# Mutating an antibody Fv against a Methylobacterium DUF1508 protein

The target is a DUF1508 domain-containing protein from Methylobacterium.

Target sequence: MPQHYVVRRSRLGRFNFTLLANHGRITGVVTVPTENRSKAEVEQAAHDKIRALAAELAAATSAPT

Starting Fv, numbered sequentially along each chain: VH: EVQLVQSGAEVKKPGASVKVSCKASGYTFTDYDMHWVRQAPGQGLEWIGGIDLEKGIAFYRRKFQGRVTMTADTSTSTVYMELSSLRSEDTAVYYCARTEPEYDGIFAYWGQGTLVTVSS VL: DVQVTQSPSSLSASVGDRVTITCRSSQSLGSGVFDDQLSWYLHKPGKAPQLLIYEVSNLASGVPDRFSGSGSGTDFTLTISSLQPEDFATYYCQQGYNDVDTFGQGTKVEIK

A model of the two together, with the target as the first chain:
Amino acid sequence: MPQHYVVRRSRLGRFNFTLLANHGRITGVVTVPTENRSKAEVEQAAHDKIRALAAELAAATSAPT
Amino acid sequence: EVQLVQSGAEVKKPGASVKVSCKASGYTFTDYDMHWVRQAPGQGLEWIGGIDLEKGIAFYRRKFQGRVTMTADTSTSTVYMELSSLRSEDTAVYYCARTEPEYDGIFAYWGQGTLVTVSS
Amino acid sequence: DVQVTQSPSSLSASVGDRVTITCRSSQSLGSGVFDDQLSWYLHKPGKAPQLLIYEVSNLASGVPDRFSGSGSGTDFTLTISSLQPEDFATYYCQQGYNDVDTFGQGTKVEIK
Repeated sequence: MPQHYVVRRSRLGRFNFTLLANHGRITGVVTVPTENRSKAEVEQAAHDKIRALAAELAAATSAPT
Repeated sequence: EVQLVQSGAEVKKPGASVKVSCKASGYTFTDYDMHWVRQAPGQGLEWIGGIDLEKGIAFYRRKFQGRVTMTADTSTSTVYMELSSLRSEDTAVYYCARTEPEYDGIFAYWGQGTLVTVSS
Repeated sequence: DVQVTQSPSSLSASVGDRVTITCRSSQSLGSGVFDDQLSWYLHKPGKAPQLLIYEVSNLASGVPDRFSGSGSGTDFTLTISSLQPEDFATYYCQQGYNDVDTFGQGTKVEIK
């Protein structure tokens, strides 16, 4: 299965993202401020939050079960 | 099956208010945003605003800010749109429409429409 | 605000014709991994609007494959490969950029 990554802008600063990968699928949402911000600023904020959330997920999977 | 059933036609005078209802069934009501779109005679579709039913937060097109209020009653799975200070140009068919998950702003399910006539 | 403009405003066609409708946005709708949020709807008098295409080219559930969408950036197209009697209607493009939904002015497809 080819890797596929897409981000969809939603209402109220929500950005829904999907990663389809060889071993599974990740879906999630991040929320960023949009008021008085350009499209580029909002998208960059969404990118930054998705990266931060991915790092948190990676860290969480190291926790003892 | 997803169904959106709206209240019946209304005739109002200029300056009055109208409250249109949209009752949802066939899905988990609070999982989806609900929006309102209208069509005046001889005109195209016009988005009015919507409500995030999980958070209970409404958002309106600037043109309608101050004249429209969108609310919901989760116990009856019903959304309301109230438009005040009616003018003749508010004569239109008003539709409620539900978005799909992860595709907010995409209207896959629509109510049957409610004709609101504003006449002197 | 982002505006979308449709072309043509109306057209006359016969059953079996290939019909093409365009939608142009005032700004690019997507970038990189961020999808173009451009949808197409069909609307007949006395009926609720019907979603045909979402995110430019994805066919909505139950929509026949004679409908297709394409485009990117600012230029988008709805194509009906072989017009059927039930396809005589008004068609709208719609975008959801910056939390503001806007519809095009509509394209009326009439029987010739």

Every structure and binding outcome here is computed rather than measured.

## Round 1: heavy D52Y

What does heavy D52Y do to affinity for the target?

Result: It raises predicted affinity, and the variant becomes the incumbent. In CDR-H2, heavy D52 rests against target L12 and forms a salt bridge with target R14. Tyrosine lies against both, while heavy H35 loses contact with target R11. A broad ring may suit the leucine and the long arginine side chain better than a small acid does.

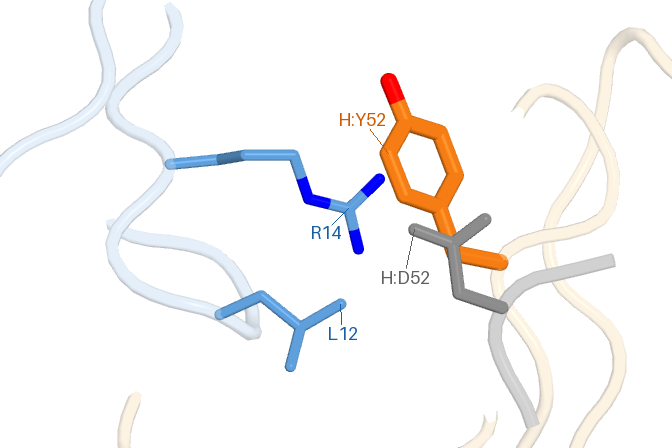
Heavy D52Y with target L12 and R14, showing the old side chain in gray, the new in orange and target residues in blue. These views use one predicted model apiece and draw its polar contacts as dashes; the discussion ignores those that don't recur across predictions.

## Round 2: heavy D33N

Up, down or flat: how does heavy D33N affect binding?

Result: Flat, as predicted, so the incumbent stays. The neutral amide in CDR-H1 gives up a salt bridge to target R14, and heavy D104 loses its bridge to the same arginine. Charge pairing with target R14 therefore seems to contribute little.

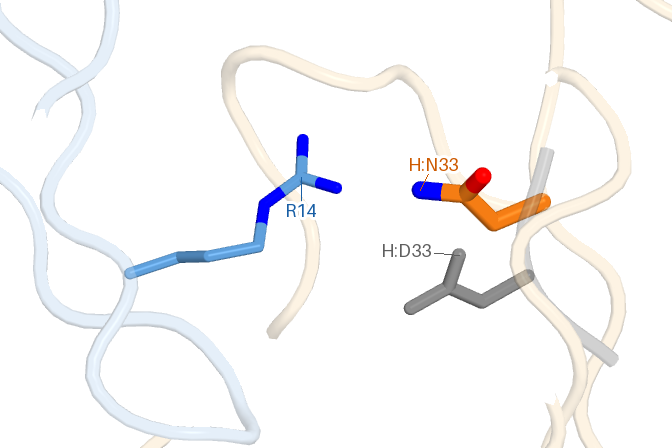
Heavy D33N with target R14.

## Round 3: heavy K55E + light G30D

What does heavy K55E + light G30D do to affinity?

Result: It sharply reduces predicted affinity. In the incumbent, heavy K55 in CDR-H2 has no lasting target contact, and light G30 in CDR-L1 only grazes target K39. The variant cannot be placed reliably on the target, so the loss cannot be traced to either mutation.

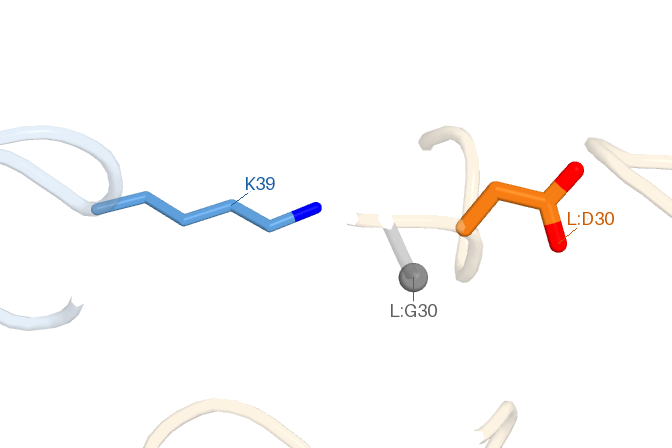
Light G30D with target K39.

## Round 4: light V33I

Does light V33I weaken the interaction?

Result: Yes, it weakens the modelled interaction. Light V33 in CDR-L1 sits against target Y5 and hydrogen-bonds, backbone to backbone, with V7 in a target strand. The variant's binding mode is uncertain, but isoleucine's extra carbon may crowd this pairing.

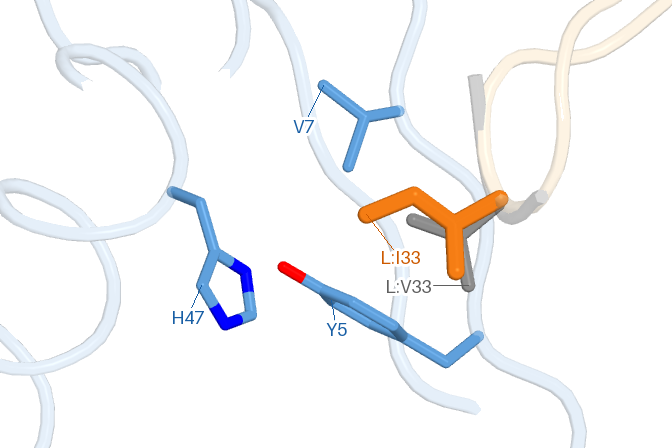
Light V33I with target Y5, V7 and H47.

## Round 5: heavy D33A + heavy P101Q

Is heavy D33A + heavy P101Q likely to hurt the interaction?

Result: Yes, it is predicted to hurt. Alanine cannot keep heavy D33's salt bridge to target R14, and glutamine replaces a CDR-H3 proline that brushes target N16. No dependable complex emerges. Since heavy D33N tolerates losing that bridge, a loosened CDR-H3 is a plausible cause, but neither mutation is tested alone.

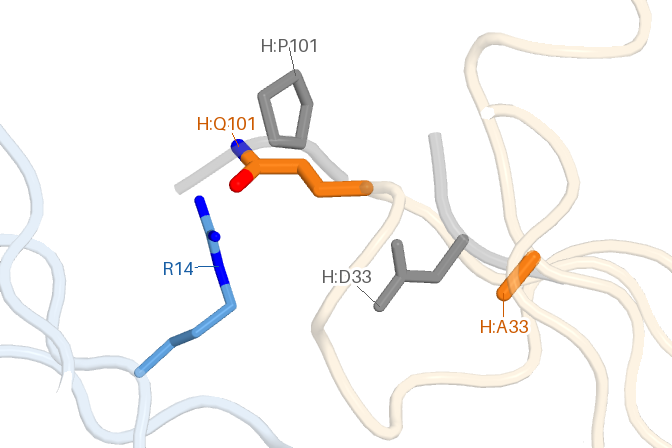
Heavy D33A + heavy P101Q with target R14.

## Round 6: light G30P

What does light G30P do to the binder's affinity?

Result: It greatly lowers computed affinity. Light G30 makes only glancing contact with target K39, and the variant has no clear placement, so contacts explain little. Glycine allows backbone shapes that proline forbids, and CDR-L1 may need one of them.

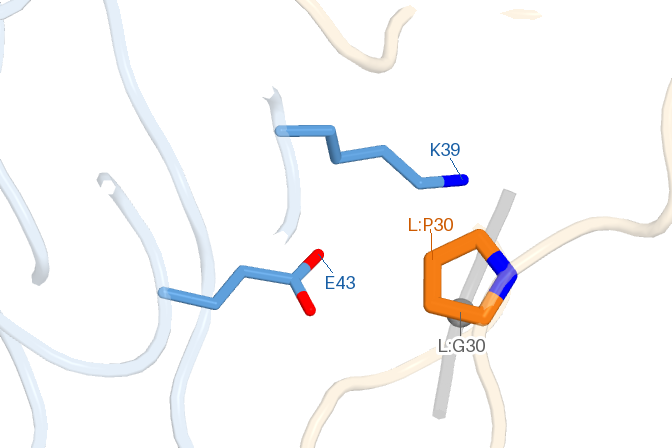
Light G30P with target K39 and E43.

## Round 7: light V33L

Up, down or flat: how does light V33L affect binding?

Result: Down, in the prediction. How this variant sits is unresolved, but leucine, like isoleucine, is larger than valine. Both losses suggest that light position 33 has little spare room while it touches target Y5 and pairs with target V7.

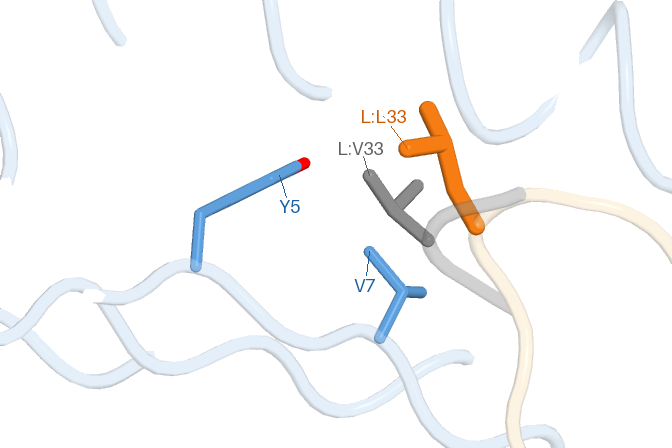
Light V33L with target Y5 and V7.

## Round 8: heavy Y52D + light V33L

What happens to affinity with heavy Y52D + light V33L?

Result: Predicted affinity falls steeply. The pair removes the ring lying against target L12 and R14 and again puts leucine beside target Y5, yielding no trustworthy complex. The drop exceeds that of light V33L alone, consistent with the benefit of heavy Y52 in round 1.

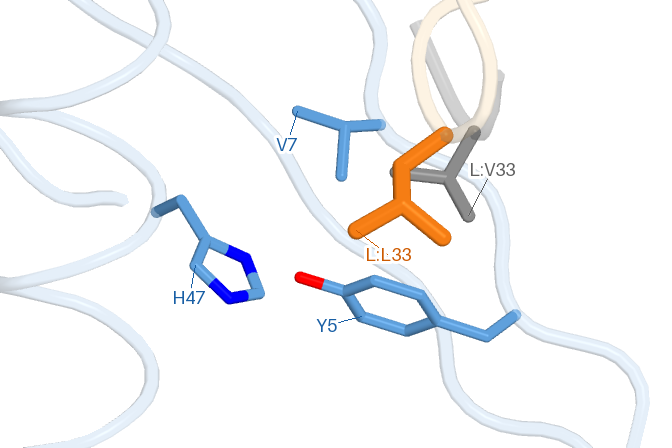
Light V33L with target Y5, V7 and H47.

## Round 9: heavy Y103W + heavy D104Y

Does heavy Y103W + heavy D104Y weaken the interaction?

Result: Yes, the predicted interaction is weaker. In the incumbent's CDR-H3, heavy Y103 leans on target R8 and hydrogen-bonds to it. Heavy D104 hydrogen-bonds to target S10 and the target R11 backbone, and pairs with target R14. Bulkier rings may disrupt this polar network, though the new geometry is uncertain and the two effects cannot be separated.

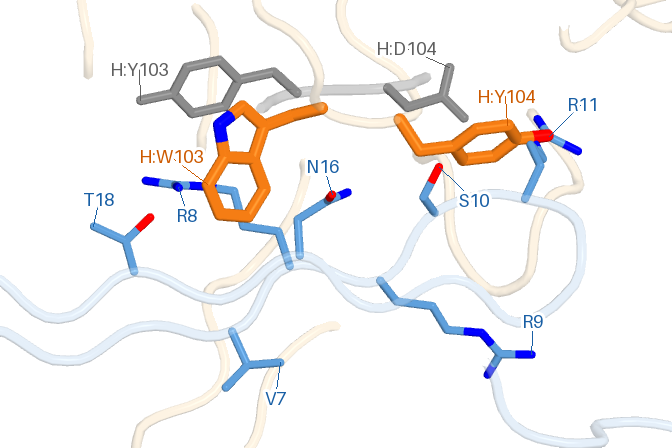
Heavy Y103W + heavy D104Y laid onto the incumbent's pose, with target V7, R8, R9, S10, R11, N16 and T18.

## Round 10: light Q37Y

Is light Q37Y likely to hurt binding?

Result: Yes, it is expected to hurt. Light Q37 in CDR-L1 touches target R8 and hydrogen-bonds to the backbone of target R9. The variant gives no reliable structure, but a rigid tyrosine probably cannot reach that backbone as the slender amide does.

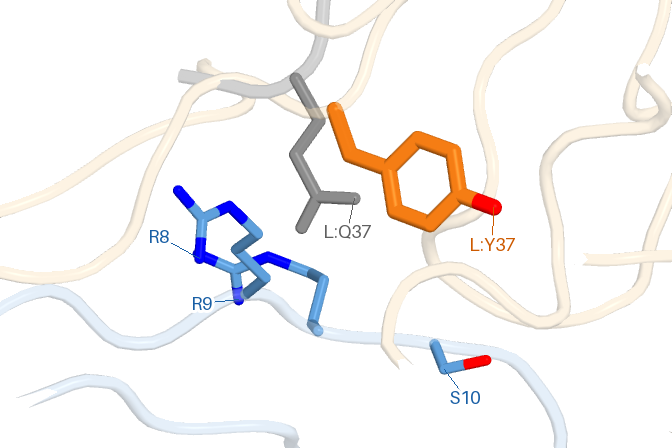
Light Q37Y with target R8, R9 and S10.

## Round 11: light N98Y

What does light N98Y do to affinity for the target?

Result: It raises predicted affinity and joins heavy D52Y in the incumbent. This CDR-L3 position keeps its backbone hydrogen bond to target R11 and now also lies against target K39. New backbone hydrogen bonds link light G96 to target R11, light Y97 to target R9, and heavy P101 to target N16. Heavy W47 loses contact with target R11, and heavy Y103 loses its hydrogen bond to target R8. The ring may help by covering the lysine's hydrocarbon stem and settling the loop.

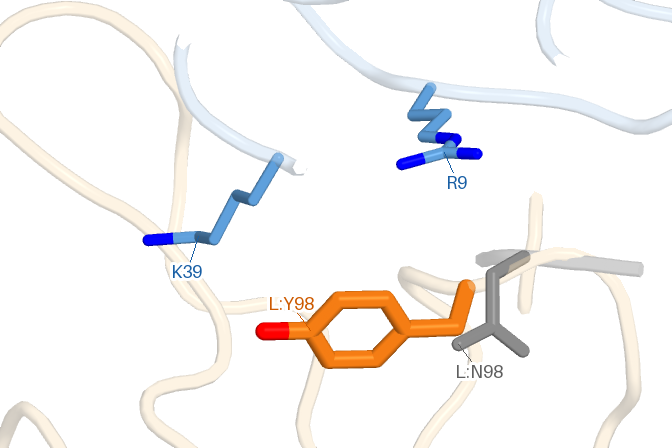
Light N98Y with target R9 and K39.

## Round 12: light G30W

Up, down or flat: how does light G30W affect binding?

Result: Predicted binding goes far down. In the new incumbent, light G30 makes a backbone hydrogen bond to target K39, whereas the variant finds no convincing fit. Aspartate, proline and tryptophan here all accompany large losses, the first within a double mutation, suggesting a need for glycine's small size or flexibility.

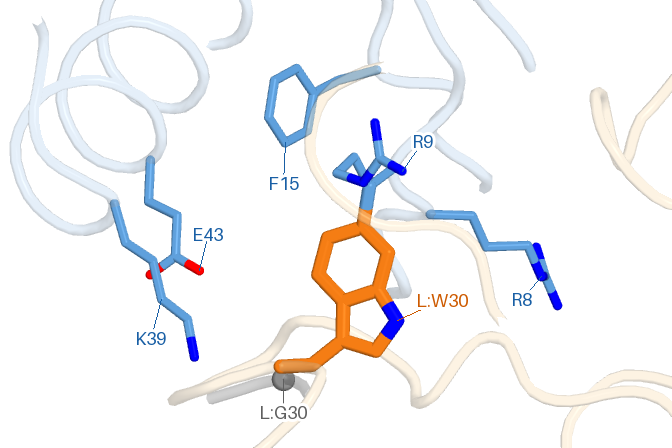
Light G30W with target R8, R9, F15, K39 and E43.

## Round 13: light F34T

What does light F34T do to affinity?

Result: It severely reduces modelled affinity. Light F34 in CDR-L1 nestles among target strand residues V7 and F15 and target helix residues E43 and A46. Small, polar threonine probably cannot fill that space, although the variant's own contacts remain undetermined.

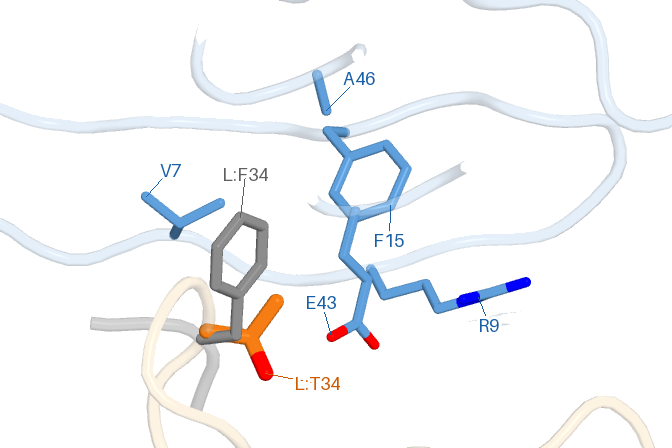
Light F34T with target V7, R9, F15, E43 and A46.

## Round 14: heavy P101L + light D99N

Does heavy P101L + light D99N weaken the interaction?

Result: Yes, the computed interaction is far weaker. Heavy P101 has a backbone hydrogen bond to target N16. Light D99 in CDR-L3 has one to target R11, plus a salt bridge to target R9. Losing the charge, the proline's rigidity or both could be responsible, and the predicted complex is too uncertain to tell.

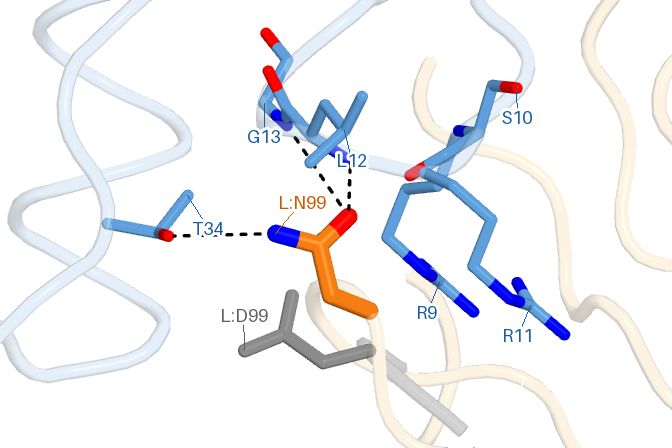
Light D99N with target R9, S10, R11, L12, G13 and T34.

## Round 15: light F34T + light Y98L

Is light F34T + light Y98L likely to hurt the interaction?

Result: Yes, it is predicted to hurt badly. One ring leaves target V7 and F15, another leaves target K39, and no well-defined complex results. Light F34T alone already causes a large loss, so this shows only that leucine at light position 98 does not rescue it.

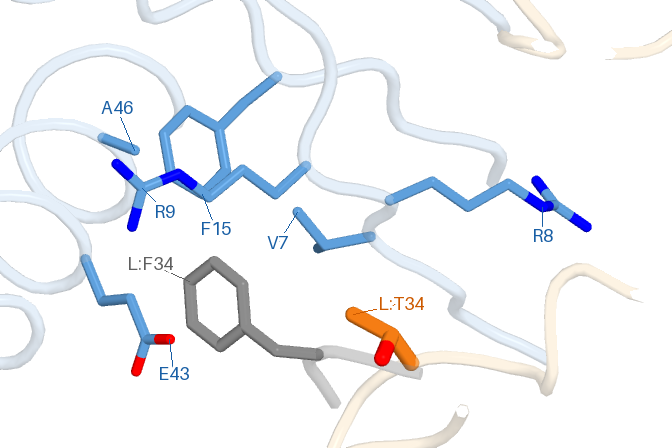
Light F34T with target V7, R8, R9, F15, E43 and A46.

## Round 16: light D35I + light V100I

What does light D35I + light V100I do to the binder's affinity?

Result: It greatly raises predicted affinity, and both mutations enter the incumbent. In CDR-L1, light I35 keeps the contact with target V6 and the backbone pairing with target V7, and adds packing against target R8. In CDR-L3, light I100 retains valine's backbone hydrogen bond to target R11. Heavy E102 takes over from heavy P101 in bonding to target N16, and heavy D104 now presses against target R11. Isoleucine favors strand geometry and may better match target V6 and the stem of target R8, but neither mutation can be credited separately.

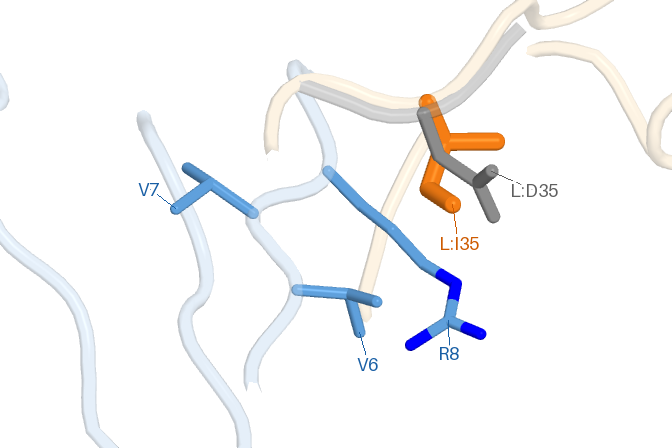
Light D35I with target V6, V7 and R8.

## The final design

The best design carries heavy D52Y + light D35I + light N98Y + light V100I. It is predicted to bind far better than the start, with a confidently modelled interface.

Final sequence: VH: EVQLVQSGAEVKKPGASVKVSCKASGYTFTDYDMHWVRQAPGQGLEWIGGIYLEKGIAFYRRKFQGRVTMTADTSTSTVYMELSSLRSEDTAVYYCARTEPEYDGIFAYWGQGTLVTVSS VL: DVQVTQSPSSLSASVGDRVTITCRSSQSLGSGVFIDQLSWYLHKPGKAPQLLIYEVSNLASGVPDRFSGSGSGTDFTLTISSLQPEDFATYYCQQGYYDIDTFGQGTKVEIK

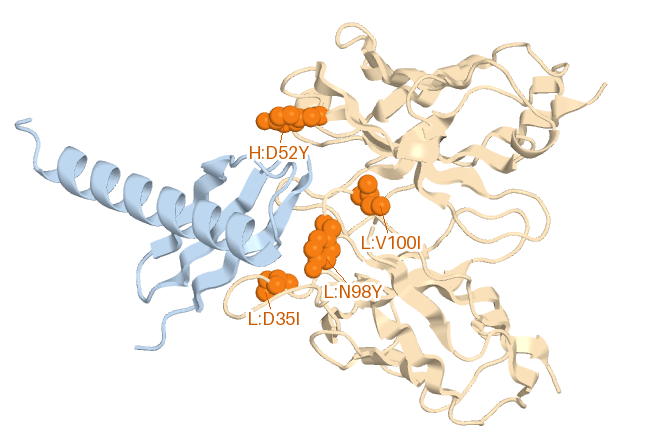
The whole final complex, with the target pale blue, the binder pale orange and side chains that differ from the start as orange spheres.

## What this target wants from a binder

The predictions favor a CDR-L1 that pairs its backbone with target V7. That loop does best with glycine at light 30, compact valine at light 33, an aromatic ring at light 34 between the target's strands and helix, and glutamine at light 37 reaching the target R9 backbone. Isoleucines at light 35 and 100 are favored as a pair.

Although the site is rich in positive charge, the predictions also reward rings against those long side chains: tyrosine at heavy 52 for target L12 and R14, and at light 98 for target K39. Acids still pair with arginines in the final model, with light E55 meeting target R8, light D99 meeting target R9, and light D101 and heavy D104 meeting target R11. Salt bridges to target R14 appear dispensable.

The predictions disfavor replacing light G30, enlarging light V33 or Q37, and shrinking light F34. Heavy P101, Y103 and D104 and light D99 also look worth keeping, though their outcomes come only from double mutations.